# Nanobody design against an LprI family lysozyme inhibitor

The target is a lysozyme inhibitor LprI family protein from Bacillaceae: MKKFDYLYENGITTEMKEGEGRRYEAWDAALNEIYAVLKKQLSTGEMNTLREKQREWITYRDQKAEAAWNESGQGTLSGLAIISSKVNSTKERCYQLVEQYMK

The starting nanobody, numbered sequentially along its chain: QVQLVESGGGLVQTGDSLRLSCAASGRIPFLNLMGWFRQAPGKERELVAAILSYTGIAYYADFAKGRFTISRDNAKNMLYLRMSSLKPEDTAVYYCAASSHIFDFTDPDSYQYWGQGTQVTVSS

Here is the predicted structure of the unmutated complex.
Amino acid sequence: MKKFDYLYENGITTEMKEGEGRRYEAWDAALNEIYAVLKKQLSTGEMNTLREKQREWITYRDQKAEAAWNESGQGTLSGLAIISSKVNSTKERCYQLVEQYMK
Amino acid sequence: QVQLVESGGGLVQTGDSLRLSCAASGRIPFLNLMGWFRQAPGKERELVAAILSYTGIAYYADFAKGRFTISRDNAKNMLYLRMSSLKPEDTAVYYCAASSHIFDFTDPDSYQYWGQGTQVTVSS
Repeated sequence: MKKFDYLYENGITTEMKEGEGRRYEAWDAALNEIYAVLKKQLSTGEMNTLREKQREWITYRDQKAEAAWNESGQGTLSGLAIISSKVNSTKERCYQLVEQYMK
Repeated sequence: QVQLVESGGGLVQTGDSLRLSCAASGRIPFLNLMGWFRQAPGKERELVAAILSYTGIAYYADFAKGRFTISRDNAKNMLYLRMSSLKPEDTAVYYCAASSHIFDFTDPDSYQYWGQGTQVTVSS
């Protein structure tokens, strides 16, 4: 019974990570679509600034995901914590860029 | 940390096929994009192909379309590049690369993790 329950719980965690991974890729694609629209609208100087800010934000997002990894105890659920943190941060960034530049 | 180790390079003749492999280890959930770059002597690194970790959507450079296939095996954390119809112009060091994002993915500076490279030499 305990061996079966352990295997079942690990299967659910794997499915949740794959689901969250696909959600992350969708939000990352949306973010890059927003960026491509802004590239057509902003000046070269504004775009250089935005590109630099995007690289800095990616570093920040990944550090936040690493913190989530460390707080999760680094077991089976730690991979899900990373992916979920990236989903939430990337979604928030999409809304921030739309609000800031697209009203 | 993520480590990438390439293998499968070597000397082949024009028209041959070759499969490169890249073993990934470490904190794999941080990765979203893996790809292959190449660098010929005196040239800059250029994207060959890239693939998303979860959806499997792939991107190819124009010179690679129809000749090269990128693929992954998530169970083994392996990335592959199958190269066919090789030409002397394909001679280069091939690098496995990985990133947490798709932002500016054709730019080598957008990739956070790199292998040491594997030499592919295509003779006439």

Every structure and outcome here is a computational prediction, with no experiment to confirm it.

1. The binder takes P29A in CDR1 and F103L in CDR3, and predicted affinity is lower. P29 rested against the target's G79, I82 and I83, whereas alanine only grazes the isoleucines. Leucine keeps the target's Y35, Q54 and I58 and reaches L31, but gives up R51 and R55. The binder's D104 and D107 also lose their salt bridges to R55. Either swap could be responsible, and the starting design remains the parent.

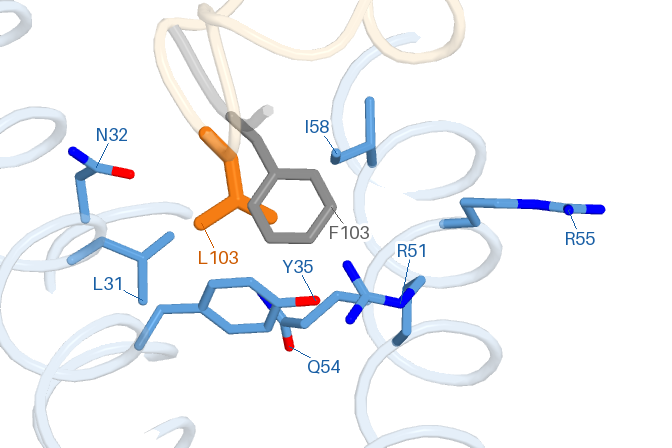
F103L near the target's Y35, Q54, R55 and I58, with the old side chain gray, the new one orange and target residues blue. Here and below, any dashes link polar atoms that lie close in one sampled model; only those that persist from model to model count as bonds in the text.

2. With P29D in CDR1 and T55R in CDR2, the modelled interface improves. Aspartate trades proline's isoleucine contacts for a salt bridge to the target's K17. Arginine loses threonine's side-chain hydrogen bond to the target's E25, keeps the backbone one and lies along R22. The binder's N32 also gains hydrogen bonds to the target's E25 and K86. The credit cannot be divided, and both swaps enter the parent.

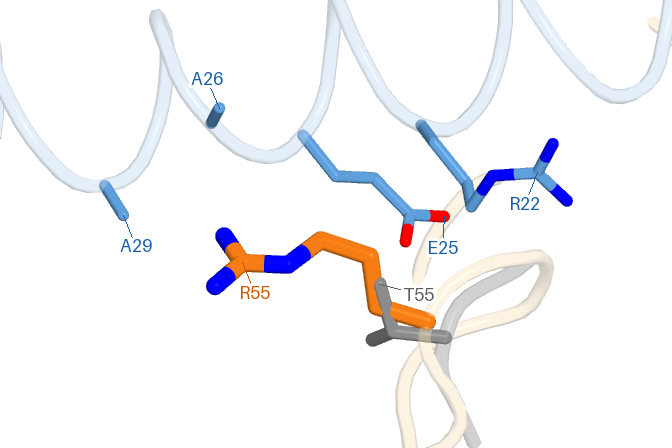
T55R beside the target's R22 and E25.

3. D29E and N32I, both in CDR1, are expected to reduce affinity sharply. Glutamate retains the negative charge but misses the target's K17. Isoleucine sits against the target's Y24, E25 and D28, unable to make asparagine's hydrogen bonds to E25 and K86. The binder's S100 loses its backbone bond to K86 too. These lost polar links probably matter together, and the parent stays.

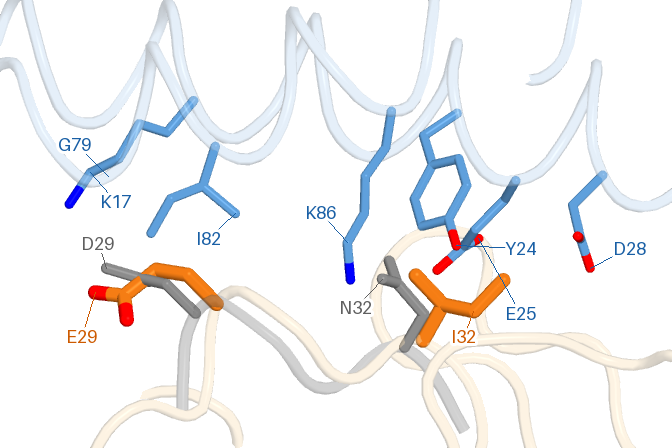
N32I and D29E with the target's K17, Y24, E25, D28 and K86.

4. After I102M in CDR3, predicted binding is essentially unchanged. Isoleucine touched the target's D28, A29 and N32, while methionine leans only on A29 and preserves the backbone hydrogen bond to D28. The exact fit of this side chain seems to matter little. The swap is not kept.

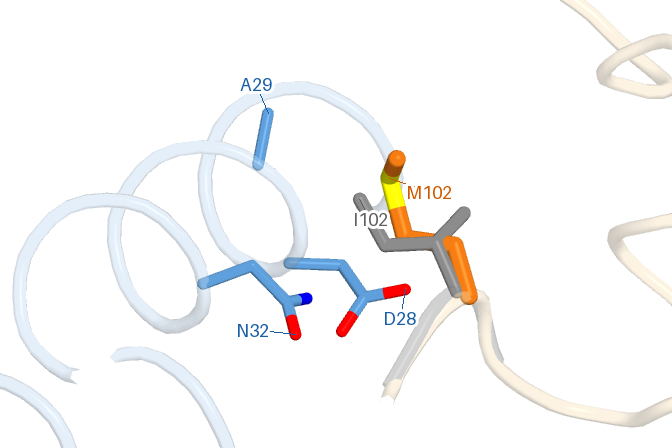
I102M next to the target's D28, A29 and N32.

5. L52P in CDR2 makes the modelled interface deteriorate severely. Leucine lay against the target's E25, but the proline variant cannot be placed reliably, so its contacts are unknown. Proline restricts the backbone and may distort the stretch from binder positions 53 to 55, which hydrogen-bonds to E25. Leucine stays.

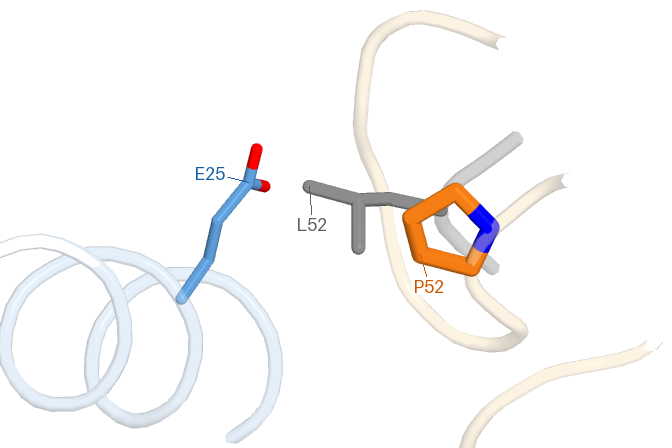
L52P and the target's E25.

6. The round combining F30Y in CDR1 with Y54V in CDR2 gives much lower predicted affinity. In the parent, F30 nestles among the target's A65, E66 and I82, and Y54 spreads over E18, G21, R22, E25 and I83. The variant has no dependable binding geometry. An added hydroxyl might crowd the first site, or valine might cover too little of the second. Both swaps are dropped.

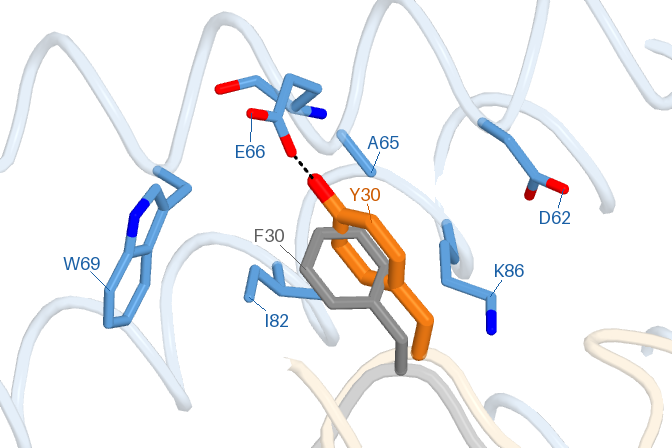
F30Y among the target's A65, E66, I82 and K86.

7. I102L in CDR3 leaves predicted binding about where it was. Leucine sheds isoleucine's side-chain contacts with the target's D28, A29 and N32, retaining just the backbone bond to D28. As with methionine, this suggests that hydrophobic packing here contributes little. The parent is retained.

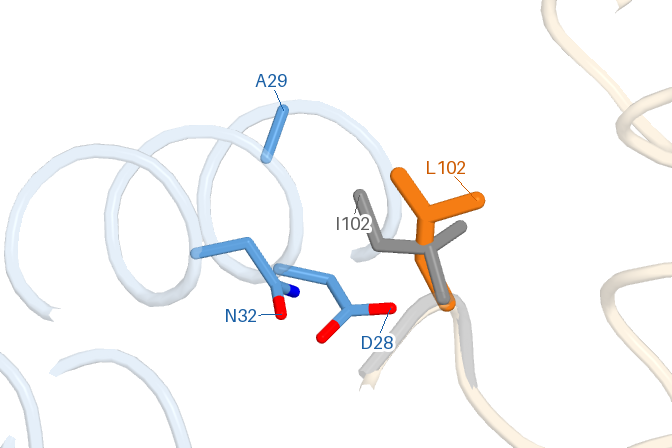
I102L with the target's D28, A29 and N32.

8. Predicted binding is reduced by F103Q in CDR3. Glutamine touches the target's Y35 and hydrogen-bonds to Q54, but no longer reaches R51, R55 or I58. The new bond apparently cannot replace a broad ring lying against isoleucine and the long arginine side chains. Leucine also covered less of this patch in round 1, and phenylalanine stays.

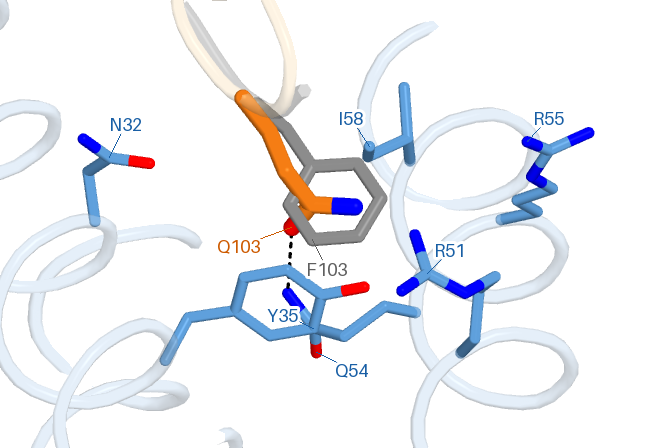
F103Q facing the target's Y35, R51, Q54, R55 and I58.

9. Y54N in CDR2 arrives with S100N in CDR3, and predicted affinity is far lower. Besides removing the ring at binder position 54, the pair alters a well-connected serine, which bonds through its backbone to the target's Y24, R61 and K86 and through its side chain to D62. The variant's placement is too uncertain to show what breaks, and neither swap survives.

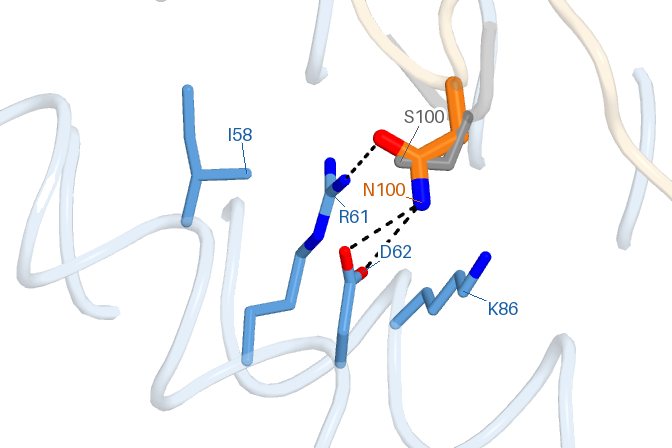
S100N near the target's R61, D62 and K86.

10. Pairing R27Q in CDR1 with Y54W in CDR2 is expected to reduce affinity greatly. The binder's R27 made a salt bridge to the target's E66 and leaned on W69, and neutral glutamine cannot form that bridge. Tryptophan may fit poorly where tyrosine lay over the target's G21. With no trustworthy arrangement of the complex, both explanations are guesses. The parent stands.

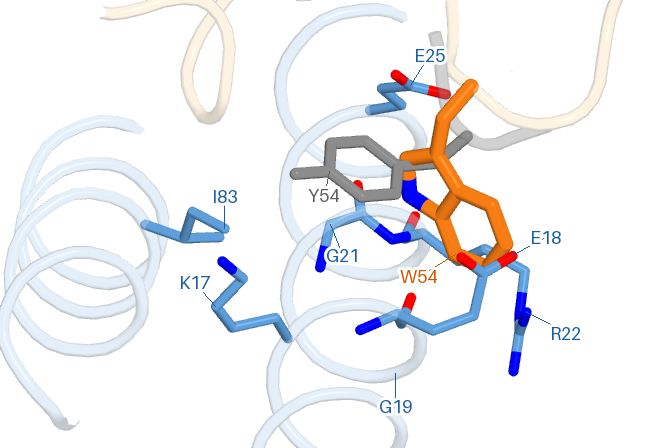
Y54W overlaid on the parent's pose, with the target's E18, G21, R22, E25 and I83.

11. Predicted affinity is lower with D104N in CDR3. Aspartate formed a salt bridge with the target's R55, while asparagine only brushes R55 and the target's N32. The neighbouring binder residue F103 also slips off R51. Because the swap removes charge with little change in size, the charge is probably what counts. Aspartate is kept.

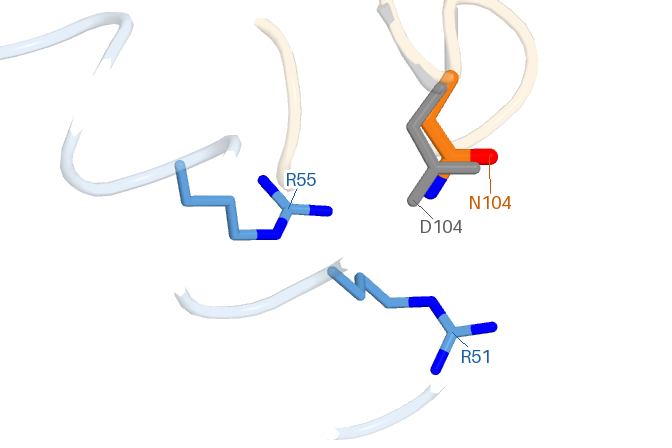
D104N beside the target's R51 and R55.

12. When D29L in CDR1 joins D107W in CDR3, the modelled interface deteriorates markedly. Leucine touches the target's I82 but forfeits the salt bridge to K17. Tryptophan loses the bridge to the target's R55 and finds no lasting partner. Hydrophobic bulk seems a poor exchange for these charge pairs, though the separate costs are unknown. Neither swap is adopted.

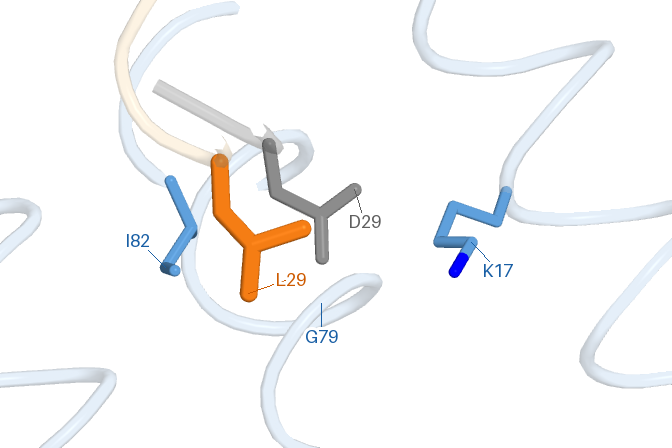
D29L with the target's K17, G79 and I82.

13. S100T in CDR3 has no clear effect on predicted binding. Threonine preserves serine's backbone bonds to the target's Y24, R61 and K86 and its hydrogen bond to D62, adding some packing against D62. The extra methyl group appears to fit without helping, so the parent keeps serine.

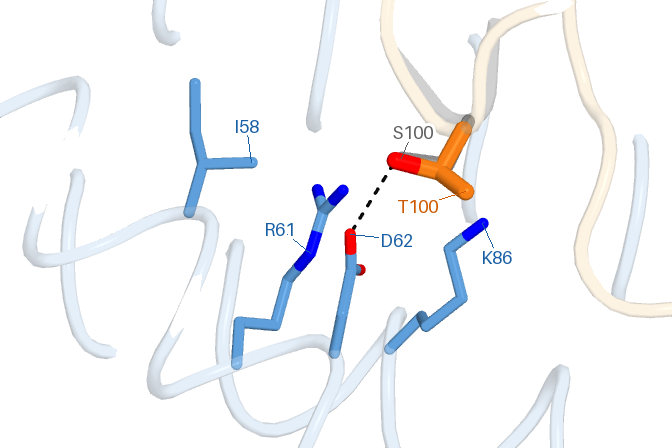
S100T alongside the target's R61, D62 and K86.

14. F30W in CDR1 and I102Y in CDR3 together give much lower predicted affinity. Both enlarge a side chain, the first against the target's A65, E66 and I82, the second against its D28, A29 and N32. Crowding at either site is plausible, but the prediction does not settle on a complex that could show it. Both are discarded.

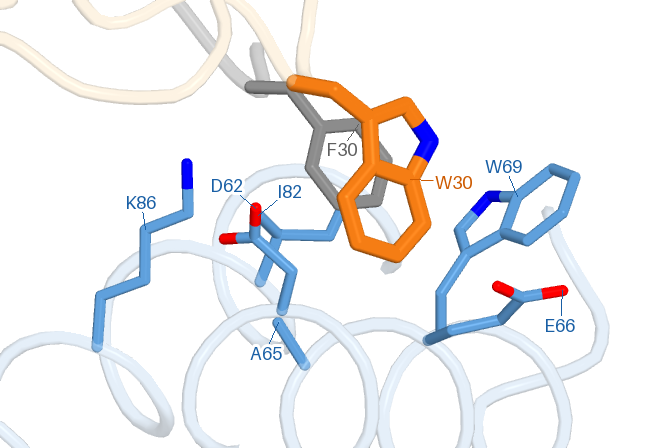
F30W near the target's A65, E66, W69 and I82.

15. With I102S and D104E in CDR3, predicted binding is improved. Serine replaces isoleucine's packing with hydrogen bonds to the target's D28 and N32, which suits these polar neighbours. The longer glutamate keeps the salt bridge to the target's R55 and extends to R51, and the binder's D107 now pairs with R51 as well. The binder's N32 loses its bond to K86. Neither swap is tested alone, and the pair becomes part of the parent.

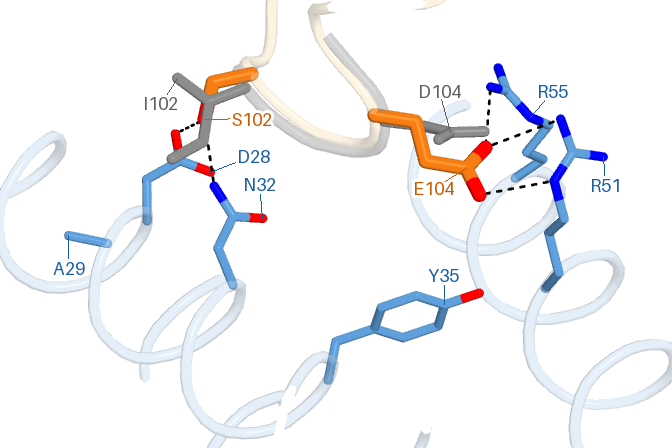
I102S and D104E with the target's D28, N32, R51 and R55.

16. Predicted affinity holds roughly level after L52S in CDR2. Serine hydrogen-bonds to the target's E25, which leucine simply rested against, while the binder's S100 loses its backbone bond to Y24. Leucine's bulk therefore looks dispensable, which fits the idea that proline's problem is in the backbone. The parent keeps leucine.

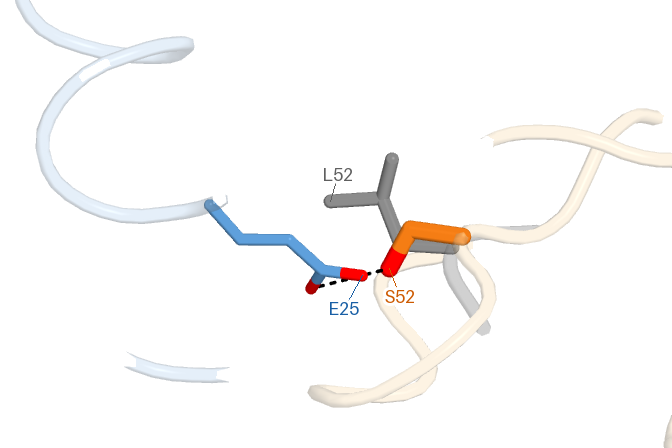
L52S next to the target's E25.

17. S53R in CDR2 is expected to enhance affinity. Serine and arginine make the same backbone hydrogen bond to the target's E25, so the contacts do not explain the gain. A positive charge near this acidic residue might help at longer range, but no salt bridge appears. The swap is carried forward.

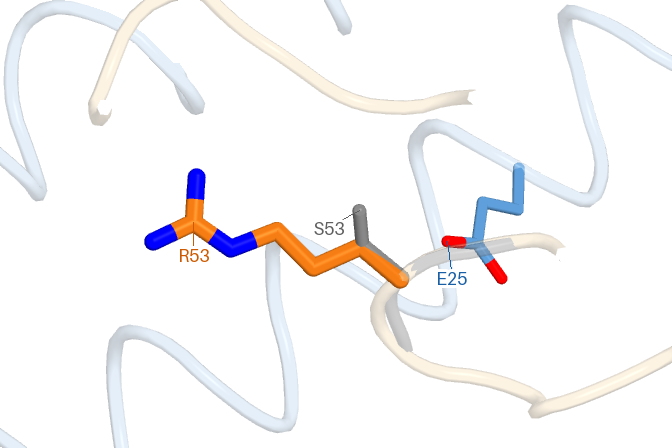
S53R beside the target's E25.

18. The modelled interface deteriorates with L52R in CDR2 and S110T in CDR3. Arginine keeps leucine's contact with the target's E25 and adds a salt bridge to D28, but threonine loses serine's hydrogen bond to the target's R55. The binder's S102 also loses its backbone bond to D28, and its Q112 lets go of D62. These losses may outweigh the new bridge, though neither swap can be blamed alone. Both are left out.

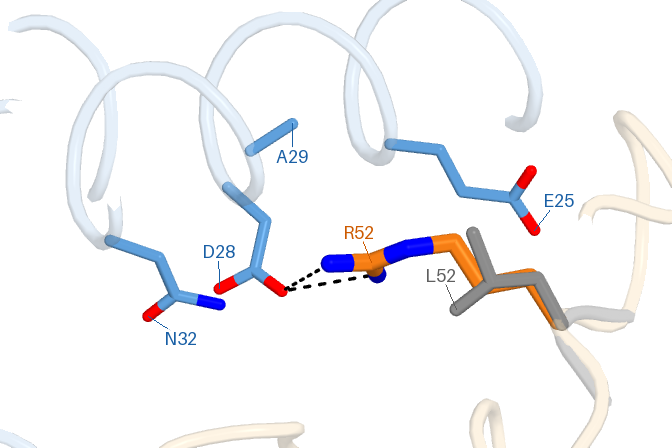
L52R with the target's E25 and D28.

The best design is the one from round 17, carrying P29D, S53R, T55R, I102S and D104E. Its interface is modelled with confidence, and its predicted affinity is much higher than that of the starting nanobody.

Its sequence is: QVQLVESGGGLVQTGDSLRLSCAASGRIDFLNLMGWFRQAPGKERELVAAILRYRGIAYYADFAKGRFTISRDNAKNMLYLRMSSLKPEDTAVYYCAASSHSFEFTDPDSYQYWGQGTQVTVSS

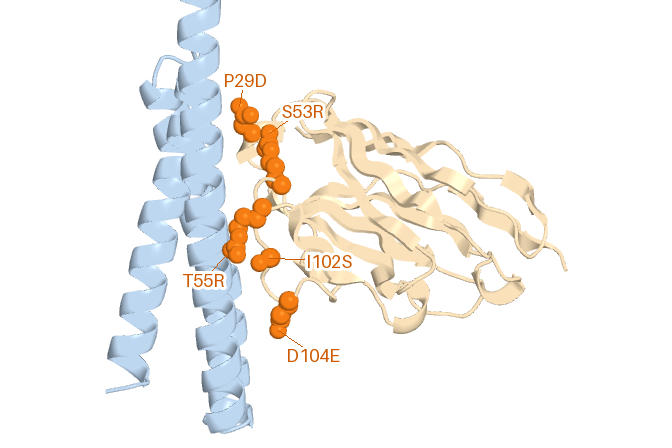
The final complex, with the target pale blue, the binder pale orange and side chains that differ from the start as orange spheres.

On this helical surface, the predictions favor aromatic contacts supported by well-placed charges. In CDR3, they favor phenylalanine at 103 against the target's Y35, R51, Q54, R55 and I58, with acidic residues at 104 and 107 facing those arginines. Position 100 suits a small hydroxyl side chain that reaches the target's D62. Position 102 tolerates several aliphatic residues, and serine there accompanies glutamate at 104 in the best design.

In CDR1, the favored residues are aspartate at 29 for the target's K17, arginine at 27 for its E66, phenylalanine at 30 and asparagine at 32. CDR2 holds the target's E25 through its backbone, with tyrosine at 54 flanked by arginines. The evidence at binder positions 27, 29, 30, 32, 54, 55 and 107 comes only from paired swaps, so it is less certain.

The predictions argue against proline at binder position 52, glutamine at 103 and removing the charge at 104. Replacing F30 or Y54 also looks risky, even with another aromatic residue, since every variant that does so has much lower predicted affinity.